The target is ribosome hibernation promoting factor from Pseudomonadota.

Target sequence: MQIDIQSRHFTLTEALRGYIKRRLGFALGSRDEHIRRVRVRLSDVNGPKGGDDKCCHVQVTLEHLPDIVIKDTEADLYRAIDRAADRADRTLGRRLARQRTRGRSTAMRPQLTTAEIL

Starting nanobody binder, numbered sequentially along the chain: QVQLQESGGGLVQAGGSLRLSCAASGSISSISLMGWYRQAPGKEREFVAAITSYGRTDYADSVKGRFTISRDNAKNTVYLQMNSLKPEDTAVYYCAVPVVDRVIKEYWGQGTQVTVSS

Backbone model:
């Protein structure tokens, strides 16, 4: 699974880069065969102002489905990363489950095409 | 500035245990992530473990199940309990604290030597 990390307002330090890769690897790694690329963008929305101003943008490019895009904004950058990763994991899981359900309700072919020919 | 003081290293037999501590002090408004890295002679520094202020932990695969990271937020102190030590764990262990403010800076301790004899 390829993870590309970009930062607009933060230096990508060894600790920050490592944390993002480990956190996304944990969150998404069980579904690696469905994932083409993960892109992470970090930014500081309003600079030194207080409040929720650290943003983690996660874009998951899938093999055969539309991209998943998560944007999470928190006061703590590491919390924004954690929550974005958790949300991406849950969204991917729901989307893959929905794909299987739709495939079952409309799919007559993997099993039935072979049987029909016979 | 942030100052980091590691302690708890030493010489131990294989299978033994050590507990490392790292106290952070200085001009800090808050510390989100605290972590441990290690470097053996002639090797690149590698990640060992990290913990957030809200309790999320992260471990290198090589230490999972043997090492436990914890922290005391009131003291800005992180601990690494190292059990079932192996000669491969021999390294200088560094405490690392990334501080996210207007920029990201990484502060590193001077390191504490851990030597595991067979």
């Amino acid at each position: 699974m390829q993870i590309d990390i970009q930062s607009r307002h933060f230096t990508l330090t060894e600790a920050l880069r490592g944390y993002i890769k480990r956190r996304l690897g944990f969150a998404l790694g069980s579904r690696d065969e469905h994932i083409r690329r993960v892109r992470v963008r970090l930014s500081d929305v309003n600079g030194p102002k207080g409040g929720d101003d650290k943003c983690c943008h996660v874009q998951v490019t899938l093999e055969h489905l539309p991209d998943i895009v998560i944007k999470d904004t928190e006061a703590d950058l590491y919390r924004a990363i954690d929550r974005a990763a958790d949300r991406a994991d849950r969204t991917l899981g729901r989307r893959l489950a929905r794909q299987r359900t739709r495939g079952r309700s409309t799919a007559m072919r993997p099993q039935l095409t072979t049987a029909e020919i016979l | 500035q942030v100052q980091l003081q590691e302690s708890g290293g030493g010489l131990v037999q294989a299978g033994g245990s050590l507990r490392l501590s790292c106290a952070a002090s200085g001009s800090i408004s808050s510390i989100s992530l605290m972590g441990w890295y290690r470097q053996a002679p002639g090797k690149e520094r590698e990640f060992v473990a990290a913990i957030t202020s809200y309790g999320r932990t992260d471990y290198a695969d090589s230490v999972k199940g043997r090492f436990t990271i914890s922290r005391d937020n009131a003291k800005n102190t992180v601990y690494l309990q190292m059990n079932s030590l192996k000669p491969e764990d021999t390294a200088v262990y560094y405490c690392a604290v990334p501080v996210v403010d207007r920029v990201i800076k990484e502060y590193w301790g001077q390191g504490t030597q851990v030597t595991v004899s067979s």

Nothing here is measured in a laboratory: the structures and the effect of each change are computed predictions.

Problem: The starting design is the first reference for comparison. What happens on changing binder leucine 33 to alanine, in CDR1?

Solution: Predicted binding is about the same, and the reference stays. Leu33 rests against target Tyr19 and Tyr78, whereas alanine reaches only Tyr78. New contacts, from binder Tyr37 to target Ala15 and binder Val100 to target Lys54, may offset the loss.

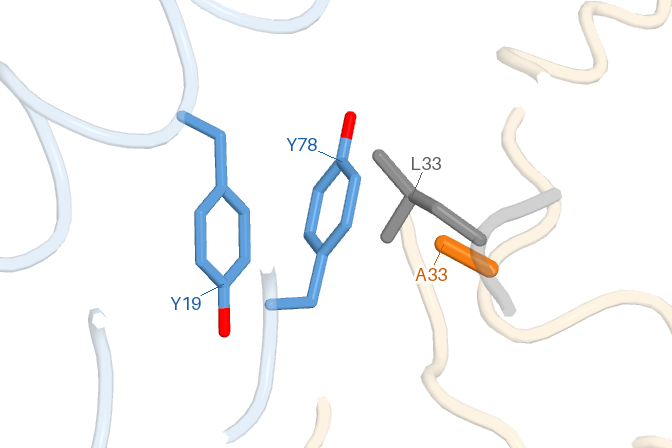
Leucine 33 to alanine, with the old side chain in gray, the new one in orange, and target Tyr19 and Tyr78 in blue. These views use one predicted model apiece and draw its polar contacts as dashes; the text counts only contacts that most of the models share.

Problem: How does the binder fare with aspartate 58 to tryptophan, in CDR2?

Solution: The calculation strongly disfavors this variant. Asp58 lies against target Arg22 and forms a salt bridge with it. With tryptophan, the binder cannot be placed reliably on the target, so its new contacts are unknown. Lost charge pairing and added bulk are both plausible causes.

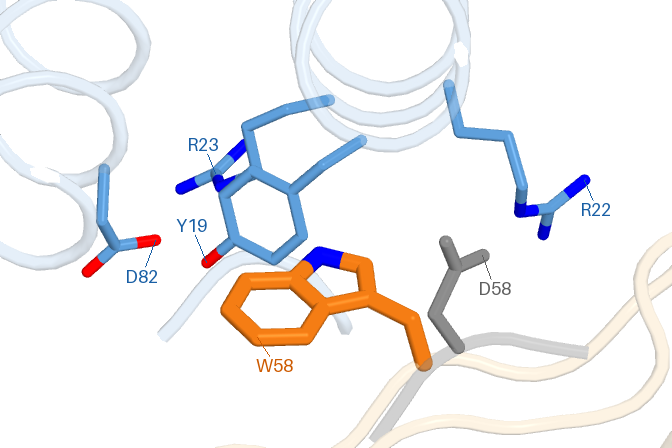
Aspartate 58 to tryptophan, with target Tyr19, Arg22, Arg23 and Asp82.

Problem: In the binder's CDR3, what is the effect of proline 98 to valine?

Solution: Predicted binding is stronger, and this variant becomes the reference. Proline touches target Ala15 and Tyr78. Valine keeps only Tyr78, while binder Ser32 gains contact with that ring and binder Ile104 loses contact with target Thr13. Releasing proline's backbone constraint may let the loops settle better around Tyr78.

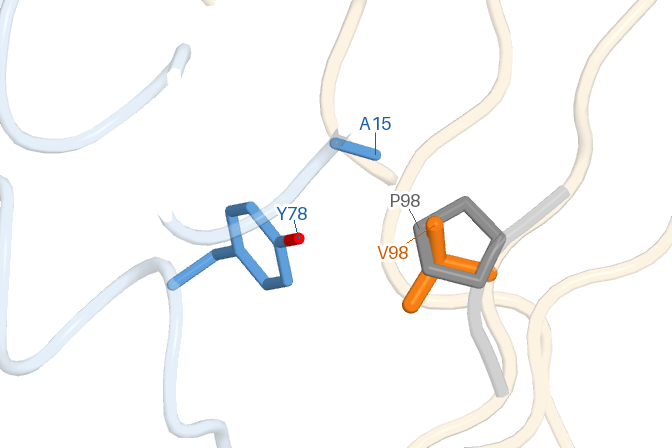
Proline 98 to valine, with target Ala15 and Tyr78.

Problem: What follows from changing binder tyrosine 54 to tryptophan, in CDR2?

Solution: The change is predicted to be harmless but brings no gain, so tyrosine stays. Both rings lie against target Tyr78, Arg79 and Asp82 and hydrogen bond to Asp82. Tryptophan gives up the hydrogen bonds to the backbone of Tyr78 and Arg79, which suggests that a broad ring with a hydrogen bond donor can manage without them.

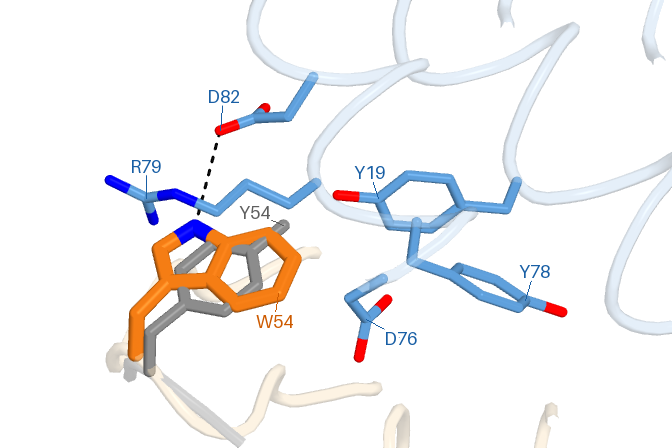
Tyrosine 54 to tryptophan, with target Tyr78, Arg79 and Asp82.

Problem: How does serine 32 to asparagine, in the binder's CDR1, compare with the reference?

Solution: It is favored by the calculation and joins Val98 in the reference. Both side chains touch target Tyr78, and binder Ile104 regains its contact with target Thr13. Asparagine offers a longer polar group, but the contacts at this step do not clearly explain the gain.

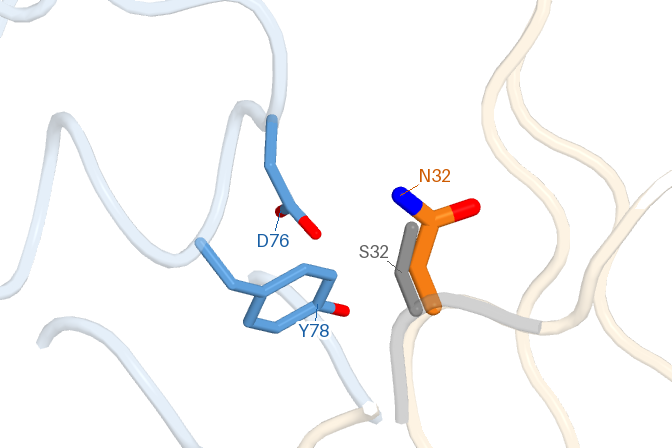
Serine 32 to asparagine, with target Asp76 and Tyr78.

Problem: What does changing binder isoleucine 104 to valine do in CDR3?

Solution: This change is predicted to be helpful and is carried into the new reference. Valine, one carbon smaller, still sits against target Phe10 and Thr13. Binder Val100 now also meets Phe10, and binder Arg102 forms a salt bridge with target Asp44. The shorter side chain may allow the whole loop to fit more closely.

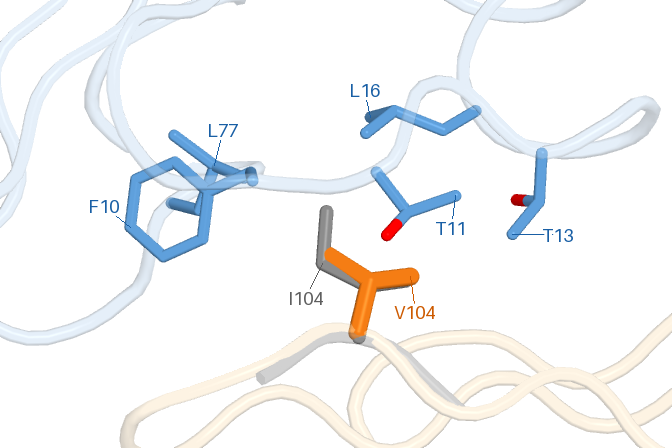
Isoleucine 104 to valine, with target Phe10, Thr13 and Leu16.

Problem: What is expected from binder serine 30 to arginine, in CDR1?

Solution: Predicted binding hardly moves, and serine is retained. Neither residue makes a lasting contact with the target, so the added positive charge appears to have no partner.

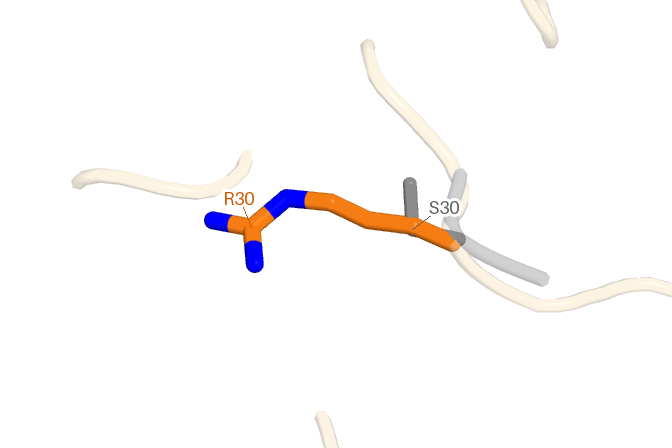
Serine 30 to arginine, with no target residue near enough to draw.

Problem: How does the calculation treat binder valine 103 to threonine, in CDR3?

Solution: It shows no clear preference, leaving the reference as it is. Valine has no stable target contact, and the similarly shaped threonine only grazes target Phe10. The salt bridge from binder Arg102 to target Asp44 disappears at no evident cost, suggesting that this pair is not essential.

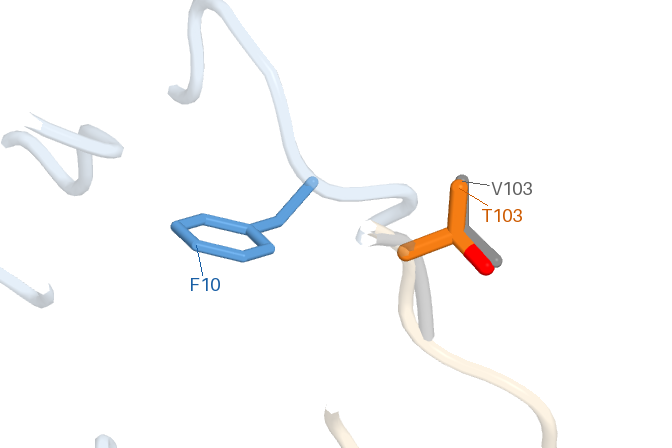
Valine 103 to threonine, with target Phe10.

Problem: What happens with binder valine 104 to glycine, in CDR3?

Solution: Predicted binding is weaker, so valine stays. Where valine nestles against target Phe10 and Thr13, glycine merely brushes Thr11 and Thr13. Binder Glu106 loses its hydrogen bond to target Thr13 and its packing against Ala15, and binder Trp108 leaves target Glu14. Despite new contacts elsewhere, this stretch seems to need a compact nonpolar side chain as an anchor.

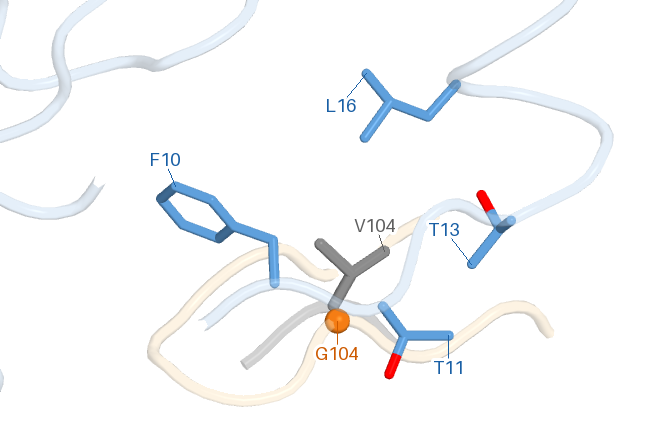
Valine 104 to glycine, with target Phe10, Thr11, Thr13 and Leu16.

Problem: In the binder's CDR2, what comes of threonine 52 to glycine?

Solution: The change is predicted to be very harmful and is dropped. Threonine leans on target Tyr19, while glycine holds no steady contact. Binder Tyr54 also loses its hydrogen bonds to the target backbone, and binder Arg56 switches its salt bridge from target Asp82 to Asp86. Removing the side chain probably leaves a gap and loosens the loop.

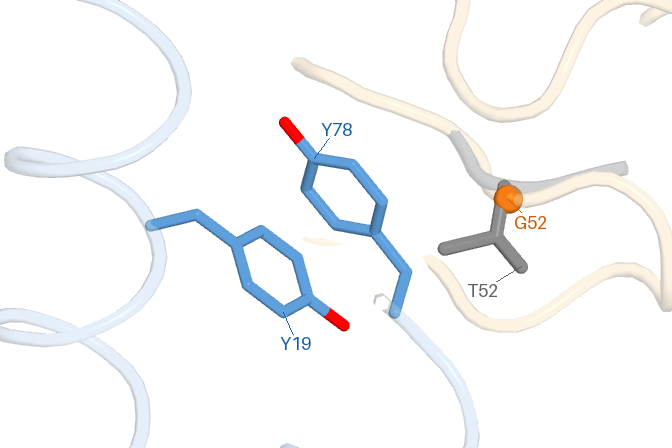
Threonine 52 to glycine, with target Tyr19 and Tyr78.

Problem: How does binder lysine 105 to arginine, in CDR3, affect the prediction?

Solution: The computed effect is neutral, and the reference keeps lysine. The positive charge is preserved, and neither side chain engages the target consistently.

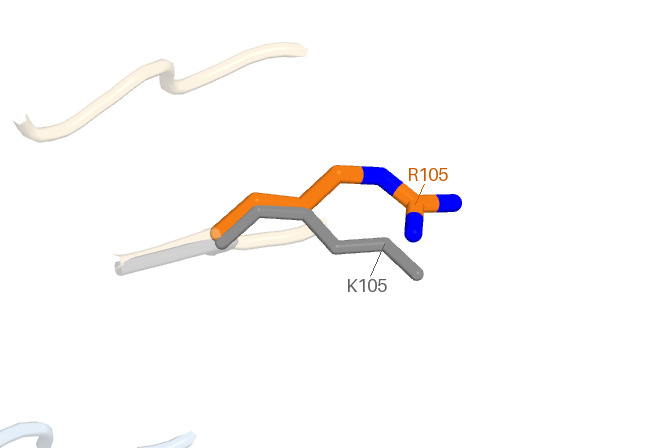
Lysine 105 to arginine, with no target residue close enough to show.

Problem: What is the result of changing binder valine 100 to aspartate, in CDR3?

Solution: Predicted binding is much weaker, and the variant is set aside. Valine fits against target Phe10 and Leu77, and aspartate trades these contacts for a salt bridge with target Lys54. Also lost are a hydrogen bond that binder Asn32 makes to target Asp76 in the reference, the bridge from binder Arg102 to target Asp44, and the contact of binder Val104 with target Thr13. A charge pair appears to be a poor substitute for covering this hydrophobic patch.

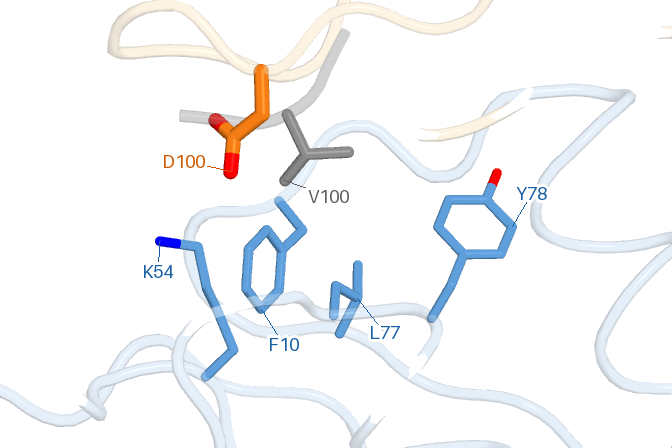
Valine 100 to aspartate, with target Phe10, Lys54, Leu77 and Tyr78.

Problem: How does the binder fare with tyrosine 54 to lysine, in CDR2?

Solution: This variant is heavily disfavored by the calculation. Tyrosine lies along target Arg79 and hydrogen bonds to Asp82 and to the backbone of Tyr78 and Arg79. Lysine keeps only a glancing contact with Arg79, whose charge may repel it. Contacts gained by neighboring binder residues evidently do not replace the ring and its hydrogen bonds.

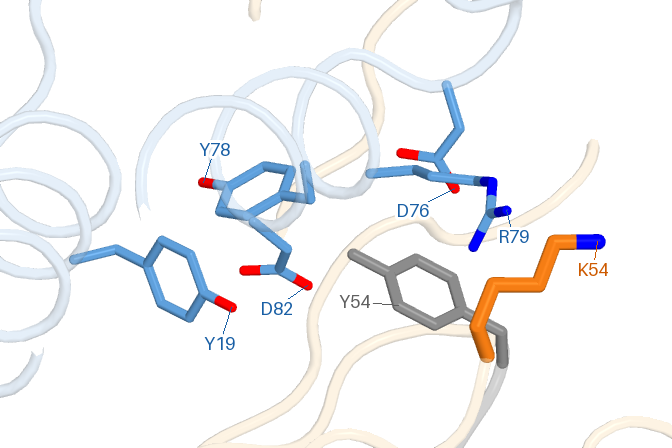
Tyrosine 54 to lysine, with target Tyr78, Arg79 and Asp82.

Problem: What does binder valine 103 to histidine do in CDR3?

Solution: It leaves predicted binding essentially unchanged and is not adopted. Histidine, like valine, finds no steady partner on the target. Together with the threonine variant, this suggests a tolerant position.

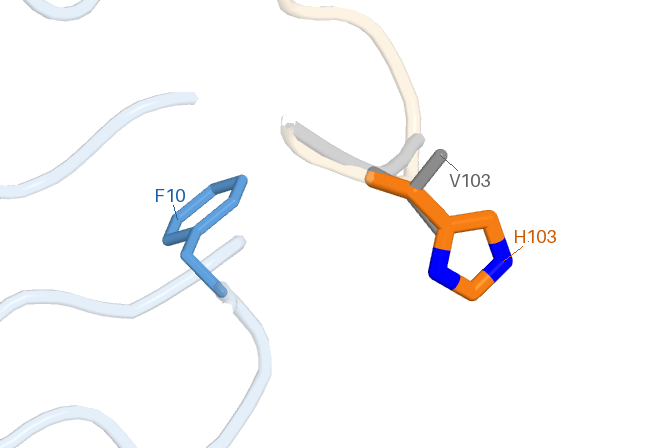
Valine 103 to histidine, with target Phe10.

Problem: What is the effect of arginine 56 to tyrosine, in the binder's CDR2?

Solution: The calculation rates the two about equally, so arginine remains. Arg56 forms a salt bridge with target Asp82 but also presses against the like-charged target Arg23. Tyrosine removes both the attraction and the repulsion, and rests on target Tyr19 and Arg23. These effects may roughly cancel.

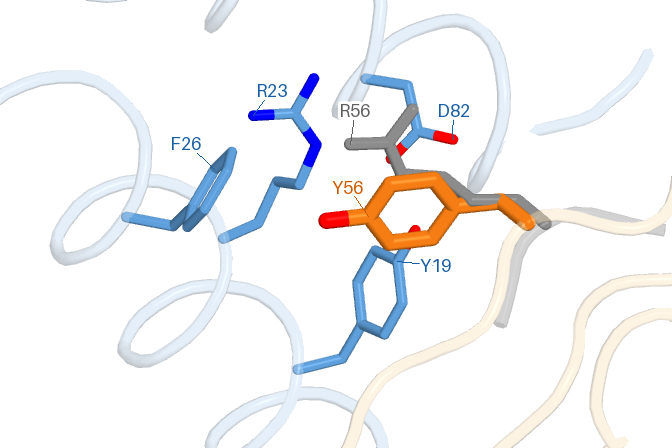
Arginine 56 to tyrosine, with target Tyr19, Arg23, Phe26 and Asp82.

Problem: What follows from binder aspartate 58 to tyrosine, in CDR2?

Solution: Predicted binding is far weaker, and aspartate stays. Tyrosine cannot reproduce the salt bridge to target Arg22, and no trustworthy arrangement of the complex emerges. As with tryptophan, charge is removed and a large ring added at once, so the two possible causes cannot be separated.

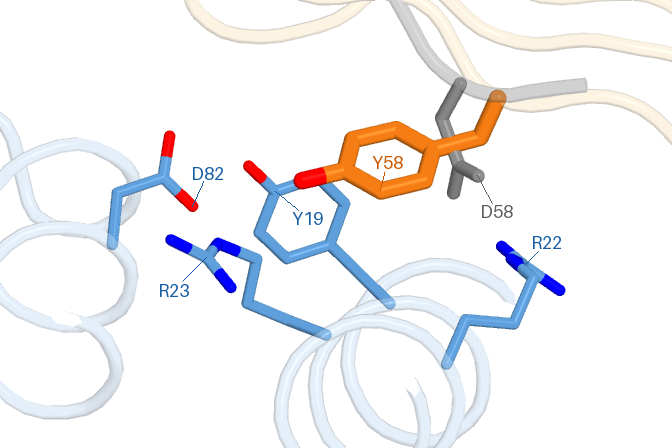
Aspartate 58 to tyrosine, with target Tyr19, Arg22, Arg23 and Asp82.

Problem: How does binder tyrosine 54 to methionine, in CDR2, compare with the reference?

Solution: The change is predicted to be harmful, though less so than lysine, and is not kept. Methionine packs against target Asp76 and Arg79 but makes none of tyrosine's hydrogen bonds. Of the replacements tried, only tryptophan holds up, which points to a preference for an aromatic ring that can donate a hydrogen bond to target Asp82.

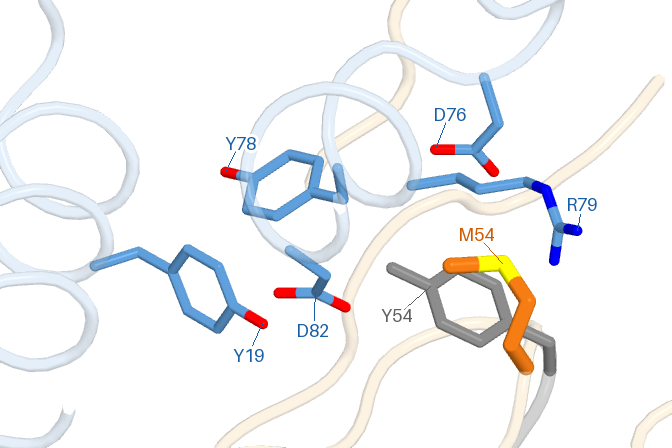
Tyrosine 54 to methionine, with target Asp76, Tyr78, Arg79 and Asp82.

Problem: What happens on changing binder threonine 52 to valine, in CDR2?

Solution: This is predicted to be harmless, with no gain to displace the reference. Valine has nearly the shape of threonine, keeps the contact with target Tyr19 and adds one with Tyr78. Set beside the glycine variant, it suggests that the small branched shape matters more than the hydroxyl group.

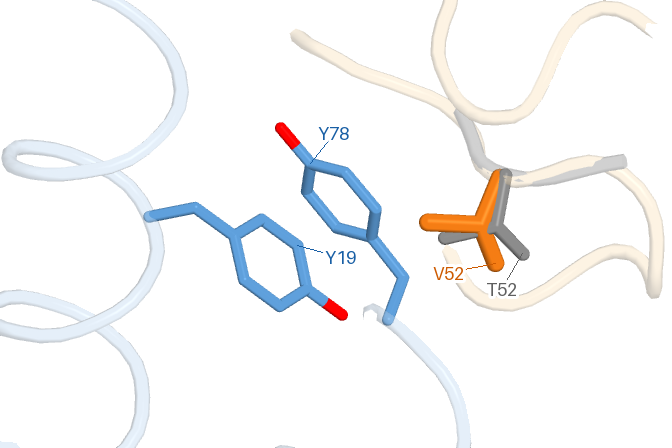
Threonine 52 to valine, with target Tyr19 and Tyr78.

The best design overall combines proline 98 to valine, serine 32 to asparagine and isoleucine 104 to valine. Its predicted binding is much stronger than that of the starting design, and its interface is modelled with confidence.

Final binder sequence: QVQLQESGGGLVQAGGSLRLSCAASGSISSINLMGWYRQAPGKEREFVAAITSYGRTDYADSVKGRFTISRDNAKNTVYLQMNSLKPEDTAVYYCAVVVVDRVVKEYWGQGTQVTVSS

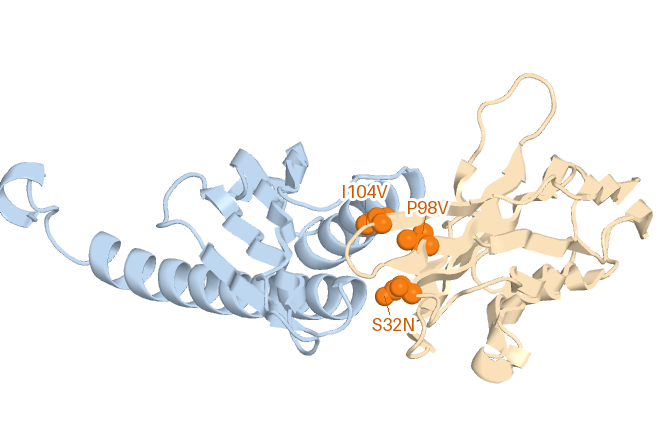
The whole final complex, with the target in pale blue, the binder in pale orange, and the side chains that differ from the start as orange spheres.

Against this target, the predictions favor compact nonpolar side chains in the binder's CDR3: Val98 on target Tyr78, Val100 on target Phe10 and Leu77, and Val104 on target Phe10 and Thr13. In CDR1 they prefer asparagine to serine at position 32, where the final model shows it touching target Tyr78 and hydrogen bonding to Asp76. Binder Arg45, Glu106 and Trp108 meet the target around Glu14, but no variant tests them directly.

In the binder's CDR2, the predictions favor a small branched residue at 52 against target Tyr19, an aromatic hydrogen bond donor at 54 facing target Asp82, and aspartate at 58 paired with target Arg22. Binder positions 30, 33, 56, 103 and 105 accept the changes tried without predicted benefit. The changes to avoid, according to the calculation, are glycine at 52 or 104, lysine or methionine at 54, a bulky aromatic at 58, and aspartate at 100, even though it gains a salt bridge.